A tryptophan on one of the target's helices sits amid a patch of hydrophobic and charged side chains, and this patch is the site addressed by the antibody Fv studied here. The target is an HPt domain-containing protein from an unclassified Arthrobacter, or possibly one domain of it. All complexes described are computer models, and all binding outcomes are predictions drawn from them, not measurements.

Target sequence: MPLVDPVVLQDLEDELGQPDLVTNFAKDYVRLWEQRERRLIASLANQDRAAALDAVISLKVSSTMVGALRLAGLAQALESAVRRGDLGGGFFPELISAHGWATVNELRAQYLQHRG

Starting Fv: VH: QVQLTESGPGLVAPSQSLSITCTVSGFSLTNYIVHWVRQPPGKGLEWLVVIWYNGSTNYNSALKSRLSISKDNSKSQVFLKMNSLQTDDTAMYYCARGFSADYWGQGTTLTVSS VL: DIELTQSPATLSVTPGDSVSLSCRASQSVSRRLHWYQQKSHESPRLLIKYADILESGIPSRFSGSGSGTDFTLSINSVETEDFGMYFCQQNYDTPWTFGGGTKLEIK

Predicted starting complex, target first:
């Protein structure tokens, strides 16, 4: 079962008529993933609720746009926990980090490998 | 309280197979990955394999032909099997939890000797 | 495989000294570099994750820095409980390799 829904990016290419823009967006997602992940982990470690919300919402939105729907769902769950004041996040930060690694590798290998 | 405990045979003859169990508590195997890492006496750490919460696996390619990992979520157990043991497989074997390996078991010693 | 080279192999210090331990990767691992302490006859203990994030419960005298290929673990004012082995590990690309370690020992 793929972690990245290939239809999401293909639909975006079809709608915009500019495949290079969509390819660049996917490349940026891969390049920035670790920065987003780090912002999230650091904000939770610092008990900084506003930073944690910003980080997890950014991660959720960008993951949705590239079709990483499992990761977006995990981010949604963590966002809800942070809004309730649970800055430890339970197991969600672990799942987000692990899924992020796998998602970025899948996106790199299956969408970006054949695109300039 | 998060805890991992390795158990294994201790001593095994060359060419035989190893089976080691990691029993976990304080967390669910459906929410965390588990690694196996080994350490030969007086030497550094060698990463062996990971099993993901969904059962997917990544193996150290140098050892992949001899390694197998599986788990039973309901028993909170992860299983490492290694075939065709040689004396240089003698090591402490650890299981560890999580992408950044935040909890480790105490390890179990395997000695491969005739 | 991504090779991690730790230096120095051994670092002899007096309690109260401040020290830095190096880990160099053979290719970029971004910030996916983690530091562990291992005392004699004990399991490894996570100190620093993602290059510079201190693990909960670890004393603030430990800090990490770096990204890409060059990483540093710093210990400000070494205490007697800090002596032991220190390993770096990357989880950027499988196999998730460890460095060879730095032994921190009393002078």
């Amino acid at each position: 079962m793929p972690l990245v829904d290939p239809v999401v990016l293909q639909d975006l290419e079809d709608e915009l008529g500019q495949p290079d823009l969509v390819t660049n967006f996917a490349k940026d997602y891969v390049r920035l993933w670790e920065q987003r992940e780090r912002r999230l982990i650091a904000s939770l470690a610092n008990q900084d609720r506003a930073a944690a919300l910003d980080a997890v919402i950014s991660l959720k939105v960008s993951s949705t746009m590239v079709g990483a729907l499992r990761l977006a769902g995990l981010a949604q769950a963590l966002e809800s926990a942070v809004r309730r004041g649970d800055l430890g996040g339970g197991f969600f930060p672990e799942l987000i980090s692990a899924h992020g690694w796998a998602t970025v590798n899948e996106l790199r290998a299956q969408y970006l490998q054949h695109r300039g | 309280q998060v805890q991992l405990t390795e158990s294994g045979p201790g001593l095994v003859a060359p060419s035989q197979s190893l089976s080691i169990t990691c029993t976990v508590s304080g967390f669910s195997l459906t929410n965390y990955i588990v690694h196996w890492v080994r350490q030969p006496p007086g030497k550094g750490l060698e990463w062996l394999v990971v099993i993901w919460y969904n059962g997917s696996t990544n193996y150290n390619s140098a050892l992949k032909s001899r390694l197998s990992i599986s788990k039973d979520n309901s028993k909170s157990q992860v299983f490492l099997k290694m075939n065709s043991l040689q004396t240089d497989d003698t090591a402490m074997y650890y299981c560890a939890r999580g992408f950044s390996a935040d909890y480790w078991g105490q390890g179990t010693t395997l000695t491969v000797s005739s | 495989d991504i090779e991690l080279t730790q230096s120095p192999a051994t670092l002899s210090v007096t309690p109260g000294d401040s020290v830095s331990l190096s880990c160099r990767a053979s290719q970029s691992v971004s910030r996916r570099l983690h530091w562990y302490q291992q005392k004699s006859h004990e399991s490894p203990r996570l100190l620093i994750k993602y290059a510079d994030i201190l693990e909960s419960g670890i004393p603030s005298r430990f800090s990490g820095s770096g990204s890409g290929t060059d990483f540093t673990l710093s210990i400000n004012s070494v205490e007697t409980e800090d002596f032991g082995m220190y390993f770096c590990q990357q989880n950027y690309d499988t196999p998730w390799t460890f460095g060879g370690g730095t032994k921190l020992e009393i002078k």

Numbering runs sequentially along each chain, not by an antibody scheme. Binder residues are labelled heavy-chain or light-chain, and unlabelled residues are the target's. In the starting model, the heavy chain lies over F91, E94, L95 and H99, the light chain covers E34, E37, R38, I41 and A42, and both meet at the tryptophan, W101. Each trial modifies the incumbent, the best design so far, and is compared with it.

What happens when heavy-chain Y32K, heavy-chain F99N and light-chain Y92M are made together? Heavy-chain Y32 rests on F91 and E94, heavy-chain F99 lies against S97, A98 and W101 with a backbone hydrogen bond to E94, and light-chain Y92 forms a backbone hydrogen bond to W101. The trio is predicted to impair binding. No reliable pose emerges. Lost aromatic packing is a plausible cause, but no single substitution can be blamed.

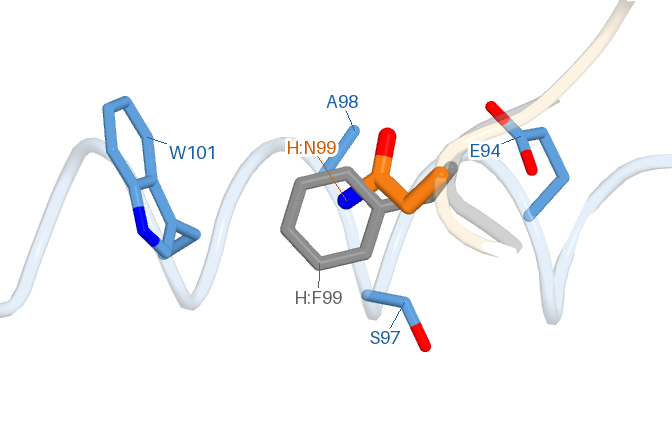
Heavy-chain F99N overlaid on the incumbent's pose near E94, S97, A98 and W101, with the old side chain gray, the new one orange and target residues blue. These views use one predicted model apiece and draw its polar contacts as dashes; the text follows the consensus of the predictions, so the two can differ.

How does light-chain Y50D fare, replacing a CDR-L2 tyrosine that contacts E37 and I41 and hydrogen-bonds to E37 and S97? It ranks far lower, and the model cannot place it with confidence. Aspartate probably both gives up the ring's packing and brings a negative charge up to E37.

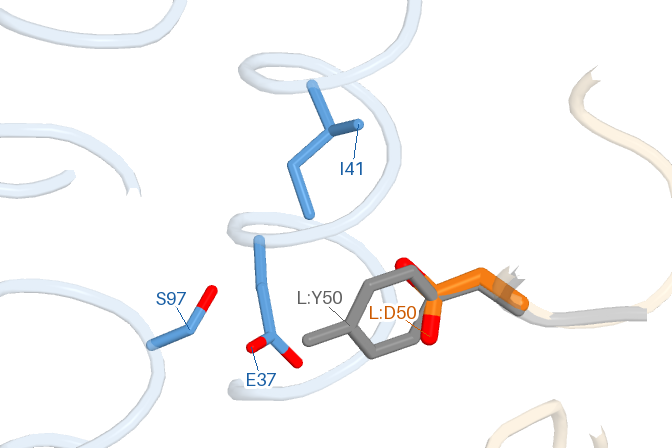
Light-chain Y50D overlaid on the incumbent's pose near E37, I41 and S97.

What about heavy-chain Y53F with light-chain Y50P and D52H? Heavy-chain Y53 touches L95 and hydrogen-bonds to H99, light-chain Y50 covers E37 and I41, and light-chain D52 forms a salt bridge with R38. The set is computed to be strongly unfavorable, with no dependable pose. A missing hydroxyl, a proline in place of an aromatic ring and a lost negative charge could each contribute.

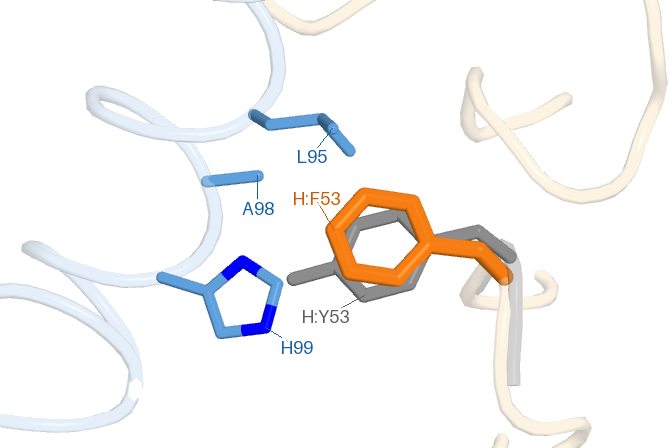
Heavy-chain Y53F overlaid on the incumbent's pose near L95, A98 and H99.

What does light-chain R31M do in CDR-L1, where the arginine lies against R38, positive charge beside positive charge? It is predicted to improve binding, and the variant becomes the incumbent. Methionine still contacts R38, so it likely keeps the packing while removing the repulsion. The gain comes even though E34 loses its hydrogen bond to light-chain S30 and its salt bridge to light-chain R32.

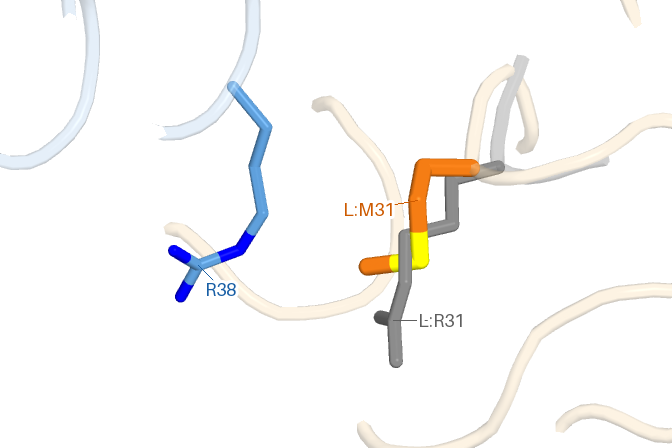
Light-chain R31M beside R38.

How does light-chain I53W affect a CDR-L2 position that nestles against I41 and A42? The change is predicted to be severely deleterious. The pose becomes uncertain, perhaps because an indole is too large for the space isoleucine fills against this helix.

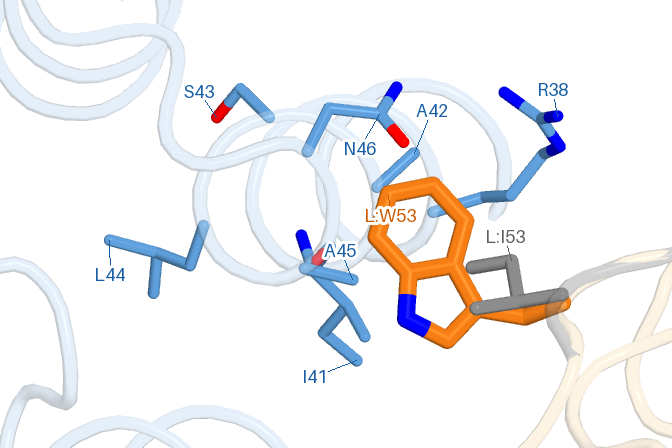
Light-chain I53W overlaid on the incumbent's pose near R38, I41, A42 and A45.

What follows from heavy-chain T30N and G98D together with light-chain T94V? Heavy-chain T30 grazes L95, heavy-chain G98 grazes E94, and light-chain T94 leans on W101. This variant ranks much lower and has no trustworthy pose. An aspartate next to E94 could cause crowding and repulsion, though the trial does not separate it from the other substitutions.

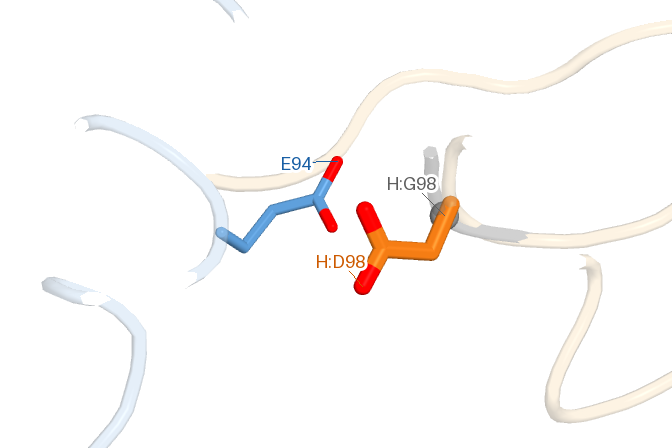
Heavy-chain G98D overlaid on the incumbent's pose near E94.

What is the effect of light-chain D52N, which turns the salt-bridge partner of R38 into an amide? It is predicted to impair binding sharply. The asparagine only brushes R38. Since the two side chains are nearly the same shape, the charge is very likely what matters.

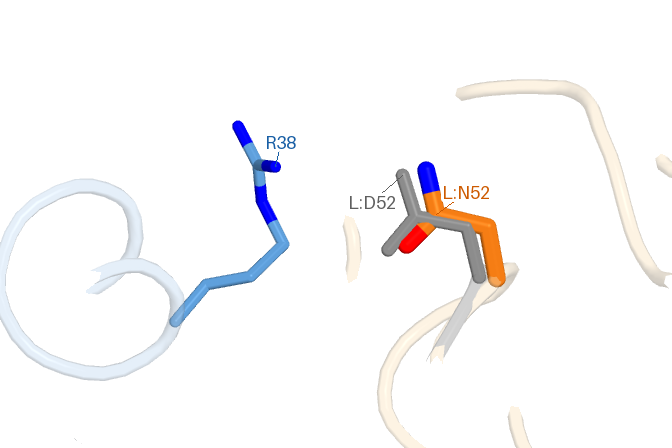
Light-chain D52N beside R38.

And heavy-chain G98I, at the CDR-H3 glycine that just reaches E94? Isoleucine is computed to be highly unfavorable and leaves the pose unresolved. A bulky, branched side chain may not fit here, or may distort the loop that carries heavy-chain F99.

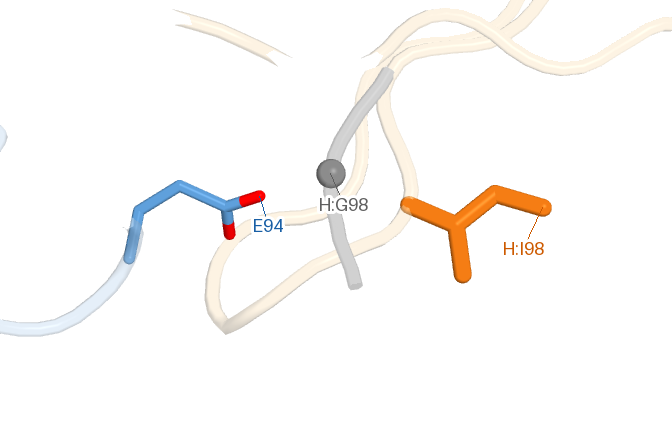
Heavy-chain G98I overlaid on the incumbent's pose near E94.

How does heavy-chain Y32V compare with the CDR-H1 tyrosine that rests on F91 and E94? It ranks far lower. Valine still contacts E94 but no longer reaches F91, while heavy-chain Y53 comes away from A98 and light-chain S30 from E34. The ring's contact with F91 may help seat the Fv.

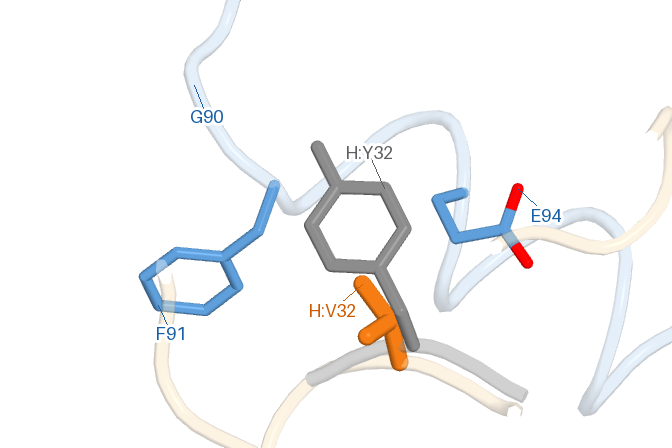
Heavy-chain Y32V with G90, F91 and E94.

What comes of light-chain K49W, at a framework lysine that makes only glancing contact with I41? The substitution is predicted to be strongly deleterious. Tryptophan does pack against I41, and light-chain R32 regains its salt bridge with E34. However, light-chain Y50 loses its hydrogen bond to S97, light-chain I53 leaves A42 and light-chain S30 leaves E34, suggesting that the added bulk displaces its neighbors.

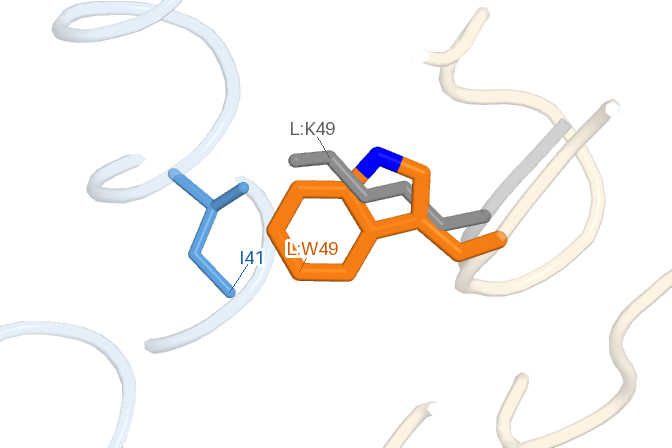
Light-chain K49W beside I41.

What does heavy-chain Y53D bring to CDR-H2, where the tyrosine now lies on L95, A98 and H99 and hydrogen-bonds to H99? It ranks higher and is carried forward. Aspartate keeps the L95 contact and the hydrogen bond, and adds a salt bridge with R70. Heavy-chain I33 now meets A98 and heavy-chain W52 reaches H99 and A102, although light-chain S30 and Y92 slip off E34. The smaller, acidic residue probably suits the nearby basic groups and lets its neighbors draw closer.

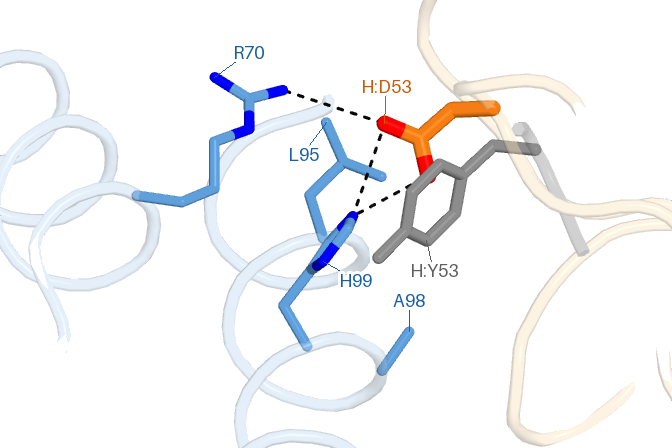
Heavy-chain Y53D with R70, L95, A98 and H99.

What changes with light-chain W96F, at a CDR-L3 tryptophan lying against W101? The substitution is predicted to be neutral, so the incumbent stays. Phenylalanine contacts W101 too, and either ring appears to serve.

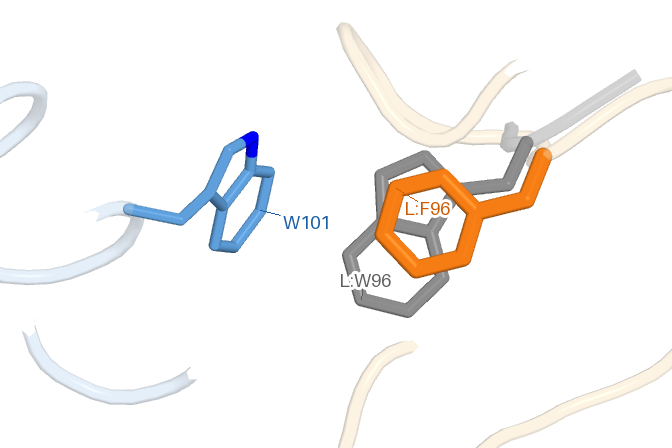
Light-chain W96F beside W101.

Where does heavy-chain N31I lead, given that this CDR-H1 asparagine touches F91? It is computed to be unfavorable. Isoleucine contacts both F91 and L95, and light-chain Y92 returns to E34, but heavy-chain D53 loses L95, heavy-chain I33 loses A98 and heavy-chain W52 loses H99. The new hydrophobic contact seems to come at the expense of the packing around it.

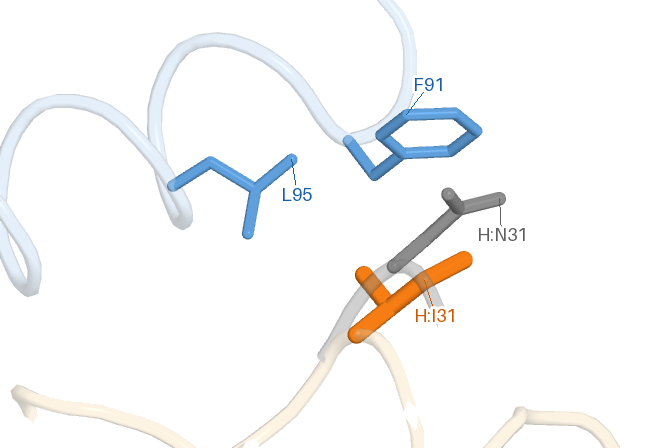
Heavy-chain N31I with F91 and L95.

How does heavy-chain I33A do alongside light-chain Y50F and W96F? Heavy-chain I33 sits on A98 and light-chain W96 on W101, while light-chain Y50 covers E37 and I41 and hydrogen-bonds to E37, S97 and, through backbone, R38. The combination is predicted to be beneficial and becomes the incumbent. Heavy-chain A33 makes a backbone hydrogen bond to E94, and both phenylalanines keep the packing of the rings they replace, though light-chain F50 lacks the tyrosine's hydrogen bonds. Heavy-chain N58 joins the contacts on W101 and light-chain S30 and Y92 touch E34, while heavy-chain packing on H99 and A102 recedes. Light-chain W96F was neutral alone, which points toward the other two substitutions without crediting either.

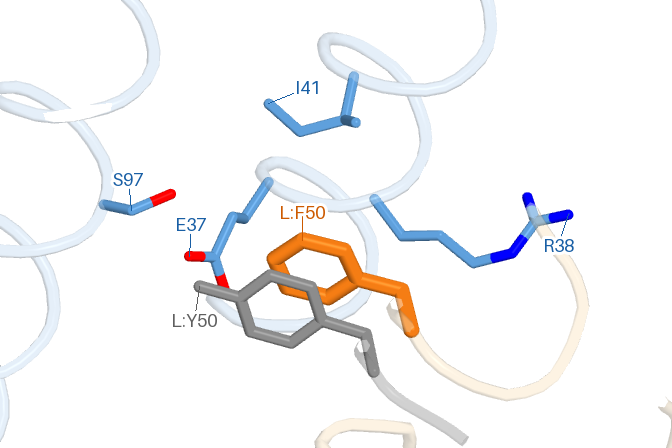
Light-chain Y50F with E37, R38, I41 and S97.

What results from heavy-chain G98S with light-chain M31I and D52N? The glycine skims E94, the methionine lies on R38, and the aspartate pairs with the charge of R38. The variant ranks lower. Serine still only skims E94, isoleucine contacts E34 as well as R38, and asparagine hardly reaches R38. The broken salt bridge is the leading suspect, since light-chain D52N was costly by itself.

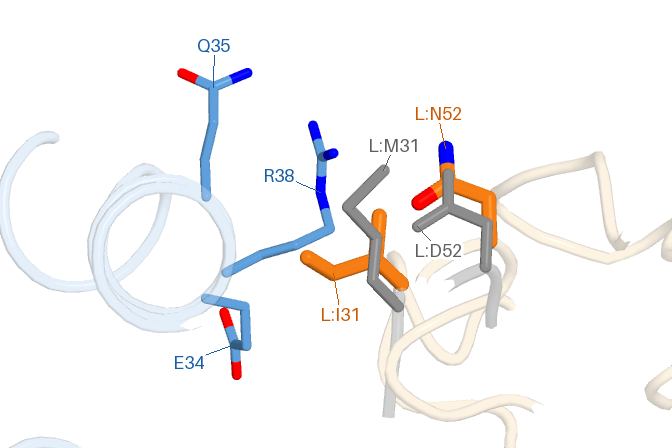
Light-chain M31I and D52N with E34, Q35 and R38.

What happens under heavy-chain Y32F and F99D plus light-chain R32I? Heavy-chain Y32 contacts F91 and E94, heavy-chain F99 spans S97, A98 and W101 with its backbone bonded to E94, and light-chain R32 touches E34 and forms a salt bridge with E37. Together they are predicted to impair binding greatly, and no firm pose is found. Putting an acid in place of the central ring and removing the partner of E37 are both plausible causes, but their shares are unknown.

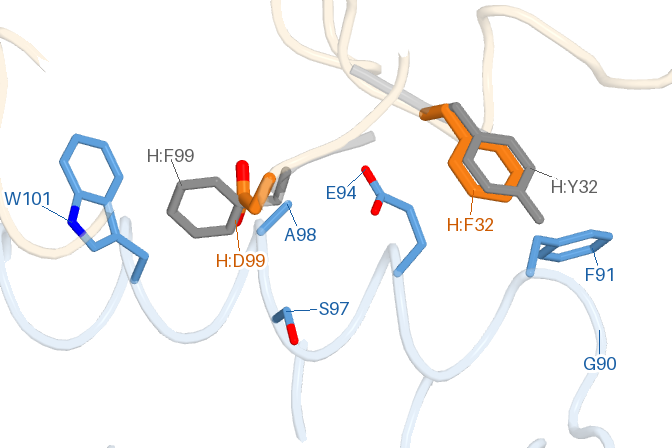
Heavy-chain F99D and Y32F overlaid on the incumbent's pose near F91, E94, S97, A98 and W101.

How does light-chain K49R behave at the framework position on the fringe of I41? It ranks about level with the incumbent and is not adopted. Arginine likewise just grazes I41, and light-chain F50 picks up a contact with R38. A flexible basic side chain apparently fits where the rigid tryptophan did not.

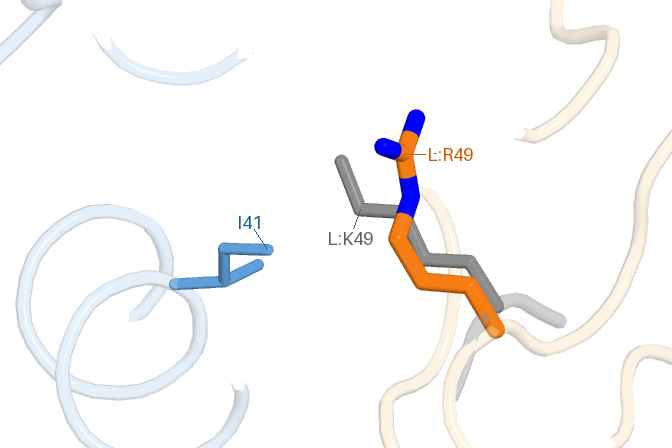
Light-chain K49R beside I41.

What does heavy-chain Y32G do, taking away the side chain that rests on F91 and E94? It is predicted to be deleterious. Glycine makes only faint contact with E94 and L95, heavy-chain A33 loses its backbone hydrogen bond to E94, and light-chain Y92 leaves E34. As with valine, losing F91 is a likely cost. The contacts do not explain why the drop is smaller here, though the incumbent also differs.

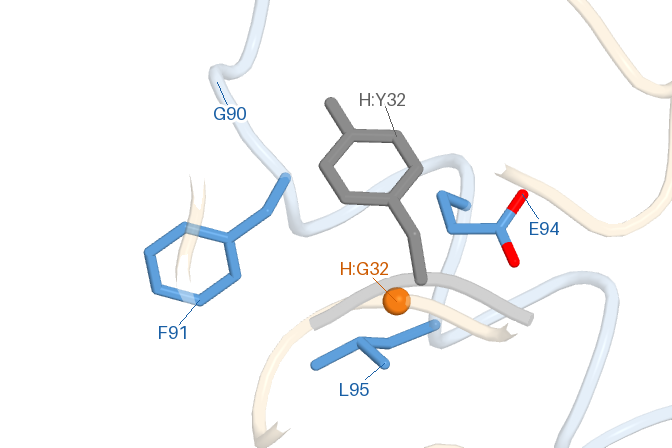
Heavy-chain Y32G with G90, F91, E94 and L95.

The best design overall carries heavy-chain I33A and Y53D and light-chain R31M, Y50F and W96F. It ranks far above the start, and its interface is modelled with confidence.

Final Fv: VH: QVQLTESGPGLVAPSQSLSITCTVSGFSLTNYAVHWVRQPPGKGLEWLVVIWDNGSTNYNSALKSRLSISKDNSKSQVFLKMNSLQTDDTAMYYCARGFSADYWGQGTTLTVSS VL: DIELTQSPATLSVTPGDSVSLSCRASQSVSMRLHWYQQKSHESPRLLIKFADILESGIPSRFSGSGSGTDFTLSINSVETEDFGMYFCQQNYDTPFTFGGGTKLEIK

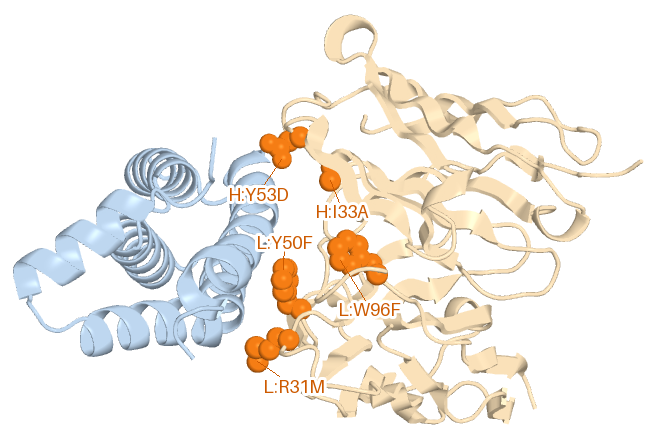
The final complex, with the target pale blue, the binder pale orange and the side chains that differ from the start as orange spheres.

The predictions favor a binder that surrounds W101 with aromatic side chains: heavy-chain W52 and F99, and either tryptophan or phenylalanine at light-chain 96. F91 and E94 are best covered by the ring of heavy-chain Y32, with backbone hydrogen bonds to E94 from heavy-chain 33 and 99. Near L95 and H99, aspartate is preferred to tyrosine at heavy-chain 53. It keeps its hydrogen bond to H99 in the final model, although the R70 salt bridge does not appear there.

On the light-chain side, R38 calls for an acid at light-chain 52 and an uncharged neighbor such as methionine at light-chain 31. E37 pairs with light-chain R32. I41 and A42 suit a ring at light-chain 50, whose hydroxyl appears dispensable, and a moderately sized hydrophobic residue at light-chain 53. The models disfavor a positive charge against R38, an acid against E37, a much smaller residue at heavy-chain 32, tryptophan at light-chain 49 or 53, and isoleucine at heavy-chain 31 or 98. An added contact is not expected to help when it pushes established ones away.